# Shaping a minibinder against a Bacteroidales sigma factor

One tyrosine on the target stands out in this binding site, because a loop of the binder and the helices on either side all converge on its side chain. The target is a sigma-70 family RNA polymerase sigma factor from Bacteroidales, and the binder is a three-helix minibinder of 66 residues. All structures and outcomes here are computed predictions, untested by experiment.

Target sequence: MTDQEKISSLIAHDPKVTAQFFFKDCRPLFLSVIRRVFGTQIVDYDEIISEIYILLMENDAKKLRSFKFESTLYQWLKTIAIRHCLLLKSKAKVIDDESQEPLNNSQRELSSAESAQARMDMETLLRQMKNQRYALVIRLLMIEDRTPEEVAQQLCVTVDNLYNIKRRAIQALTEVALKDKKHYER

Starting design: MTPKEKLELILELVVEAGKYKHLPPEYLRIIVRKLVKTKLRYYFGDNFSEETIEEISEIVMEILKE

This is the structural model for those sequences.
């Protein structure tokens, strides 16, 4: 595959190209960069590689779309990895002075208002659920903080069956929340 | 963290992690784990355990698989 084909496939979320090229073929490159920057420091290699992937793909793959083909894709990814690792290393030196700062600067900083707008009103979502048994399970277990044994007894089911109902209920609530969030974003 | 806070966090994470659902589970789990850690740090600083990260990651993974 050409570098152009690799870029197009990554942007298109091709699972085979993404897994093989980024996570397998490029792994030696990423490990080499990490070891060079951090030396003998103990770091989570998988976490750093995941951060690089997220960086490339966030904002509709803005970073990845910015590749100008003035180098090989491999060399460009090496540069991205080096800059990311150097940024991480510089933040580690500052953490003691910045203990009051909860945000990591590797992400776009969110204002408190933006974070509040991203949260959803749980009670409104529960009322929007079509399956009221699911809504009841979420209320009893997640809002009222009742034990699984108490809730299972109230609903006349086994605890194992209750956990299956809870899983389905959370999935259904998530589907409601995704639709409601899209509505708010207009 | 309260059960309500955990549920709200899970819902936000499912939205964010859903962008990576194209990945095979082994790599998706790594991405999900990173996203969970970042979100927990944003809301709670370093005041959370590895067990909390793993618990929330597993819930998000189960939701994304279905």
């Amino acid at each position: 595959m050409t570098d152009q084909e690799k870029i197009s496939s990554l942007i298109a979320h091709d699972p085979k190209v993404t897994a093989q090229f980024f996570f397998k073929d490029c792994r030696p490159l990423f490990l080499s960069v990490i070891r060079r920057v951090f030396g003998t420091q103990i770091v989570d290699y998988d976490e750093i590689i995941s951060e690089i992937y997220i960086l490339l793909m966030e904002n509709d793959a803005k970073k990845l779309r910015s590749f100008k083909f003035e180098s090989t894709l491999y060399q460009w990814l090496k540069t991205i990895a080096i800059r990311h690792c150097l940024l991480l290393k510089s933040k580690a030196k500052v953490i003691d002075d910045e203990s009051q700062e909860p945000l990591n600067n590797s992400q776009r900083e969110l204002s408190s208002a933006e974070s509040a707008q991203a949260r959803m009103d749980m009670e409104t979502l529960l009322r929007q659920m079509k399956n009221q048994r699911y809504a009841l399970v979420i209320r009893l277990l997640m809002i009222e903080d009742r034990t699984p044994e108490e809730v299972a007894q109230q609903l006349c089911v086994t605890v194992d069956n209750l956990y299956n109902i809870k899983r389905r209920a959370i999935q259904a609530l998530t589907e409601v929340a995704l639709k409601d969030k899209k509505h708010y974003e207009r | 963290m309260t059960p309500k806070e955990k549920l709200e966090l899970i819902l936000e994470l499912v939205v964010e992690a859903g962008k990576y659902k194209h990945l095979p589970p082994e790599y998706l789990r790594i991405i999900v784990r990173k996203l969970v850690k970042t979100k927990l740090r944003y809301y709670f600083g370093d005041n959370f355990s590895e067990e909390t990260i793993e618990e929330i990651s597993e819930i998000v993974m189960e939701i994304l698989k279905e």

That tyrosine, Tyr53, shares a patch of the target with Phe23, Ile54 and the acidic Glu47. The binder's first helix also lies along a second patch, which includes Met122, Met142 and Thr174. Each mutant is made from, and compared with, the working design, meaning the best so far.

## 1. Y42L

Tyr42, in the binder's second helix, rests against the target's Leu110. With Y42L, predicted affinity stays at the level of the working design. The leucine only grazes the target's Arg108, Glu109 and Leu110, which suggests that the ring's packing adds little. Tyr42 stays.

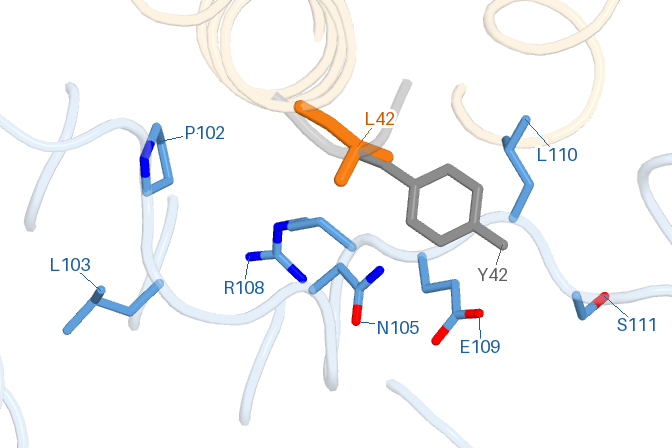
Y42L is shown near the target's Arg108, Glu109 and Leu110, with the old side chain gray, the new one orange and target residues blue. Here and below, any dashes link polar atoms that lie close in one sampled model; the text follows the consensus of the predictions, so the two can differ.

## 2. Y27K

Tyr27, early in the binder's second helix, lies against the target's Ala19 and Phe23. Y27K appears, in the prediction, to impair binding. The mutant cannot be placed reliably on the target, so its contacts are unknown. A flexible, charged lysine is probably a poor substitute for a ring on this nonpolar surface, and the change is dropped.

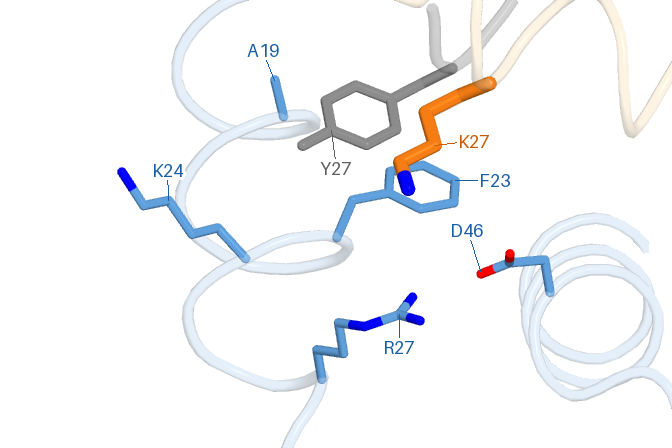
Y27K is shown with the target's Ala19, Phe23, Lys24, Arg27 and Asp46.

## 3. L7I

Leu7, in the binder's first helix, nestles among the target's Met122, Met142 and Leu173. The expected effect of L7I is that binding gets neither stronger nor weaker. Isoleucine keeps both methionines and trades Leu173 for Ile143, so this greasy patch seems to accept either shape. Leu7 remains.

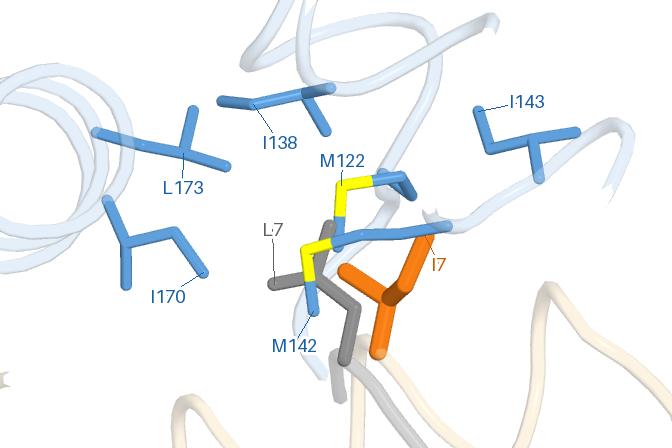
L7I is shown among the target's Met122, Met142, Ile143 and Leu173.

## 4. I31N

Ile31, in the binder's second helix, touches the target's Ser50, Tyr53 and Ile54. The I31N mutant is predicted to be about as good a binder as the working design.

Asparagine hydrogen-bonds to Ser50, and the binder shifts. Its Tyr27 leaves the target's Ala19 and gains hydrogen bonds to Arg27 and Asp46, while nearby packing rearranges. The new polar contacts may offset the lost hydrophobic ones. The change is not kept.

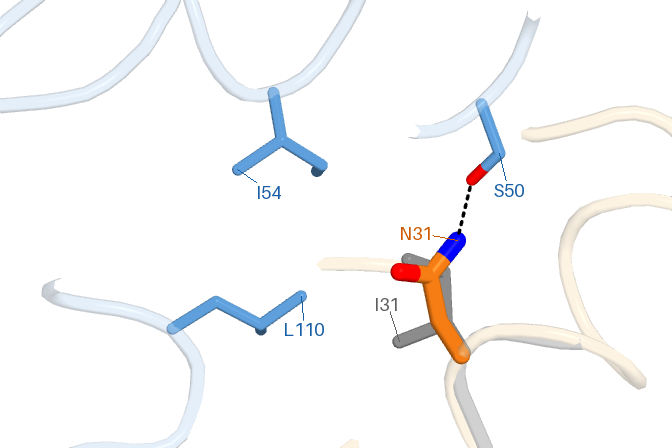
I31N is shown near the target's Ser50, Ile54 and Leu110, with the old binder laid onto the new pose.

## 5. Y27I

Y27I puts isoleucine in place of the binder ring that lies on the target's Ala19 and Phe23. With this change, modelled binding drops. No trustworthy arrangement of the complex emerges. Since lysine and isoleucine both fall short, the position probably needs more than hydrophobicity, perhaps the reach and flat face of an aromatic ring. Tyr27 stays.

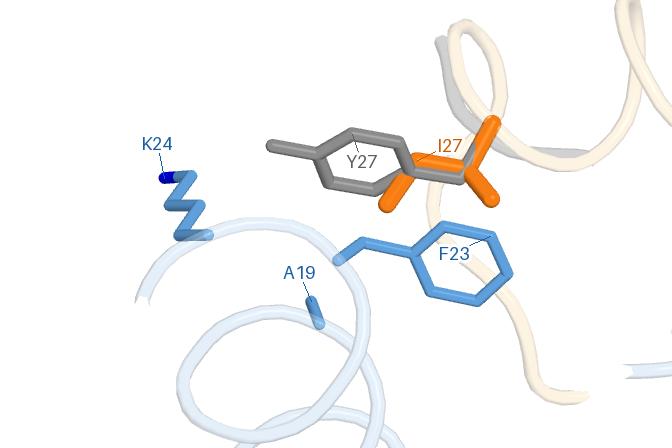
Y27I is shown beside the target's Ala19, Phe23 and Lys24.

## 6. P3R

Pro3, at the start of the binder's first helix, sits against the target's Met142. The change to arginine leaves the binder's predicted hold neither tighter nor looser. Arg3 merely brushes the target's Met142 and Asp145, but the binder shifts and its Arg33 forms a salt bridge with the target's Asp44, which may compensate. The working design is unchanged.

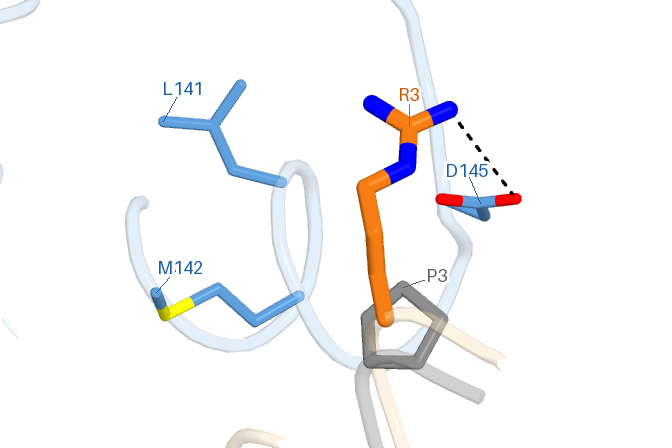
P3R is shown with the target's Leu141, Met142 and Asp145.

## 7. R41V

Arg41, in the binder's second helix, has no lasting contact with the target. Under R41V, computed affinity is retained. Valine makes no lasting contact either, as would suit a position that contributes little in this design. Arg41 remains.

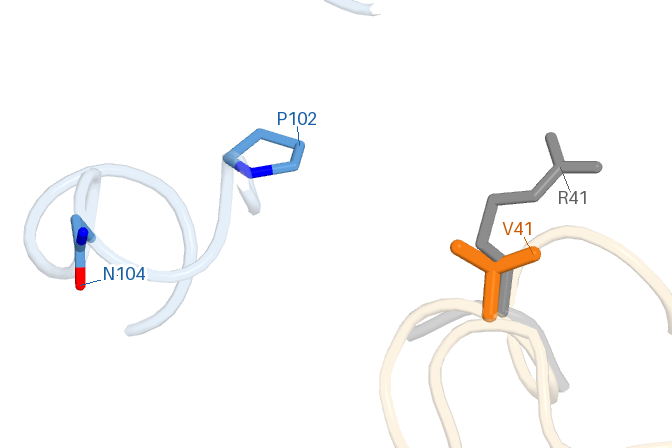
R41V is shown with the target's Pro102 and Asn104.

## 8. L23E

Leu23, in the loop after the binder's first helix, fits against the target's Thr18, Phe23 and Tyr53. L23E appears to impair predicted binding severely. The mutant's placement is too uncertain for contacts to be read. The likely trouble is that a carboxylate between aromatic rings must shed water with no positive partner to repay the cost. The change is discarded.

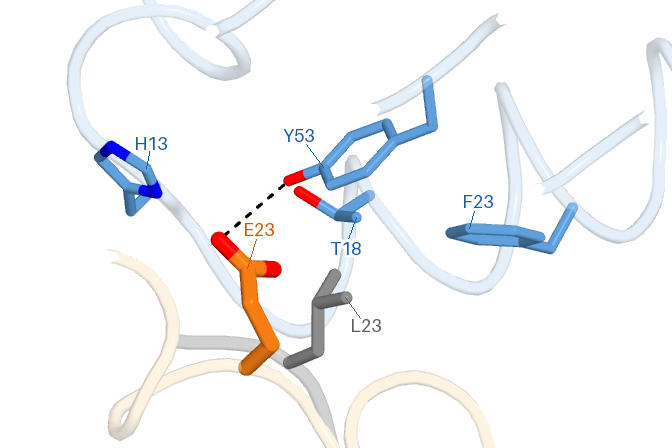
L23E is shown among the target's His13, Thr18, Phe23 and Tyr53.

## 9. E8Q

Glu8, in the binder's first helix, only skims the target's Arg119, Met120 and Met122. The expected effect of E8Q is that binding gets much stronger.

Glutamine settles against Met122. It is nearly the same size as glutamate but neutral, so it plausibly lies more easily on a nonpolar methionine, although this contact alone hardly explains so large a gain. E8Q enters the working design.

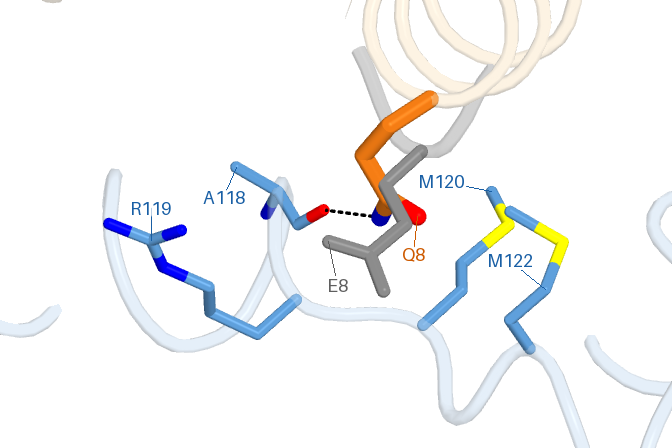
E8Q is shown beside the target's Arg119, Met120 and Met122.

## 10. V14W

Val14, in the binder's first helix, meets the target's Thr174. The V14W mutant is predicted to be a far worse binder than the working design. Tryptophan finds no stable contact, and the binder's Gln8 and Leu11 both lose their packing against the target's Met122. The bulky ring probably cannot fit where valine does and unseats this stretch of helix. Val14 stays.

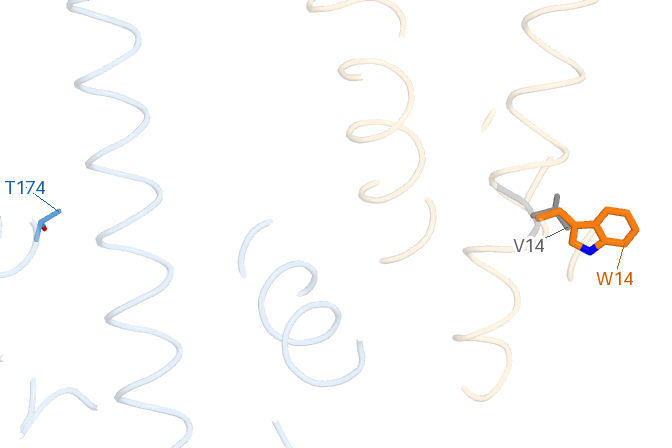
V14W is shown next to the target's Thr174.

## 11. P3A

In the working design, the binder's Pro3 touches the target's Met142 and Asp145. With P3A, modelled binding holds steady. Alanine keeps both contacts. Taken with the arginine mutant, this suggests a tolerant position that does not depend on proline's rigid ring. The change is not carried forward.

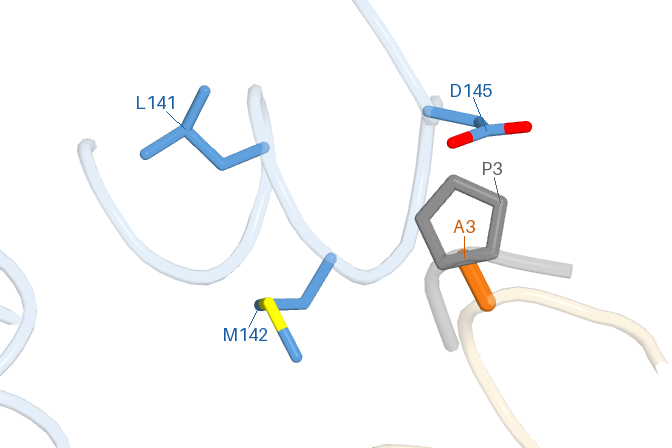
P3A is shown with the target's Leu141, Met142 and Asp145.

## 12. K37R

Lys37, in the binder's second helix, forms a salt bridge with the target's Glu47. The change to arginine loosens the binder's predicted hold. Arginine makes the same salt bridge, so the contacts do not explain the loss. Lys37 remains, a reminder that preserving charge need not preserve the outcome.

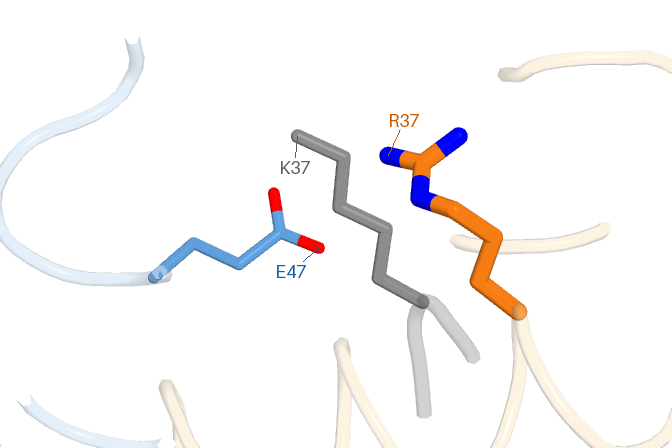
K37R is shown with the target's Glu47.

## 13. H22Y

His22, in the loop after the binder's first helix, leans on the target's His13 and hydrogen-bonds to its Tyr53. With H22Y, predicted affinity improves over the working design.

Tyrosine keeps both interactions. Elsewhere, the binder's Lys34 gains packing against the target's Ser50, while its Tyr20 and Leu23 lose touch with the target's Ile54 and Phe23, respectively. The larger ring may fill the space better, but the contacts give no clear cause. H22Y is carried forward.

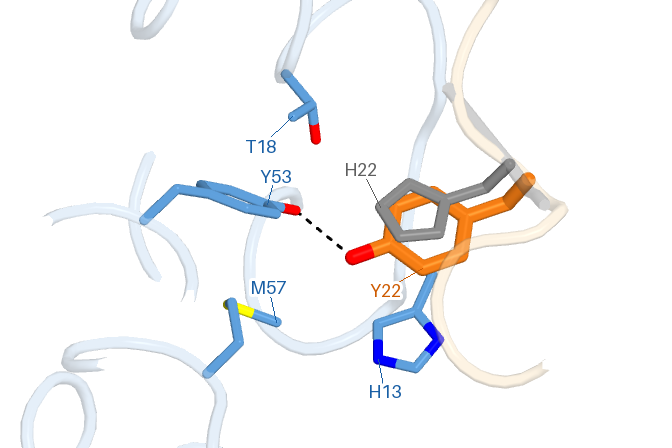
H22Y is shown among the target's His13, Thr18, Tyr53 and Met57.

## 14. I63L

Ile63, in the binder's third helix, now rests on the target's Thr174. I63L appears to improve modelled binding.

Leucine lies against the target's Ile170 and Gln171 instead. In the binder's first helix, Gln8 gains a hydrogen bond to the backbone of the target's Met120, and Leu11 and Glu12 pack against that methionine, though Leu7 leaves the target's Leu173. Moving the side chain's branch point may let the whole bundle seat better. I63L joins the working design.

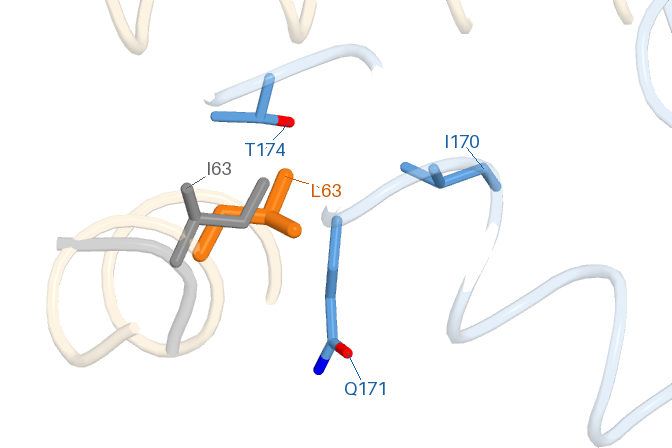
I63L is shown beside the target's Ile170, Gln171 and Thr174.

## 15. G18A

Gly18, in the binder's first helix, makes no persistent contact with the target. The expected effect of G18A is that binding gets neither stronger nor weaker.

The added methyl group just reaches the target's Leu178. The binder's Arg41 gains a salt bridge with the target's Glu47, while its Leu23 and Leu35 lose packing against the target's Phe23 and Ile54. Alanine generally favors a helix more than glycine does, but gains and losses may cancel here. Gly18 stays.

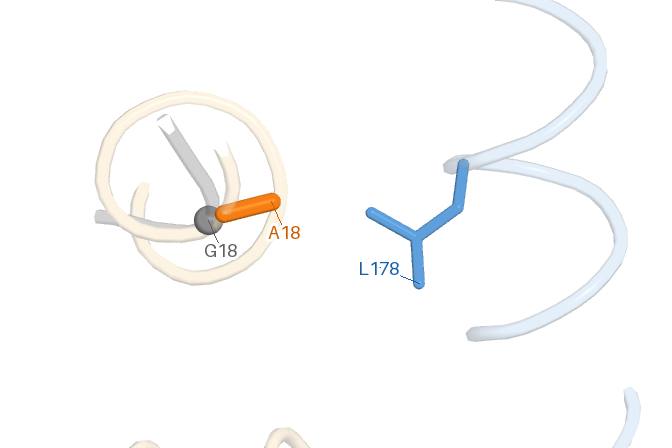
G18A is shown near the target's Leu178.

## The resulting design

The best design carries E8Q, H22Y and I63L, and it is predicted to bind far better than the starting design, with a confidently modelled interface.

Final sequence: MTPKEKLQLILELVVEAGKYKYLPPEYLRIIVRKLVKTKLRYYFGDNFSEETIEEISEIVMELLKE

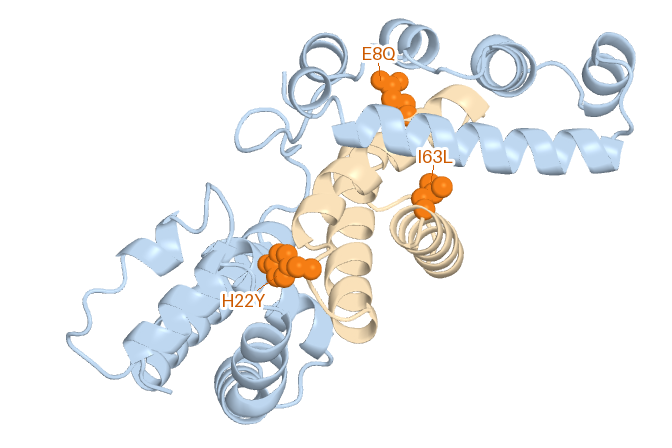
The whole final complex is shown with the target pale blue, the binder pale orange and the side chains that differ from the start as orange spheres.

## What this target wants from a binder

Around the target's Tyr53 and Phe23, the predictions favor aromatic and nonpolar binder residues: tyrosine at 22, leucine at 23 and tyrosine at 27. Nearby, the binder's Lys34 pairs with the target's Glu47 and Glu51. Binder position 37 also pairs with Glu47, and there lysine is preferred to arginine.

On the target's methionine-rich patch, the predictions favor neutral glutamine over glutamate at binder position 8, beside leucine or isoleucine at 7 and the well-packed, though unvaried, Leu11. They also favor a compact valine at 14, facing the target's Thr174, and leucine at 63, against its Ile170 and Gln171.

Binder positions 3, 18, 31, 41 and 42 tolerate the changes tried, without predicted gain. The predictions argue against a negative charge at 23, a bulky ring at 14, and trading the ring at 27 for a charged or aliphatic side chain.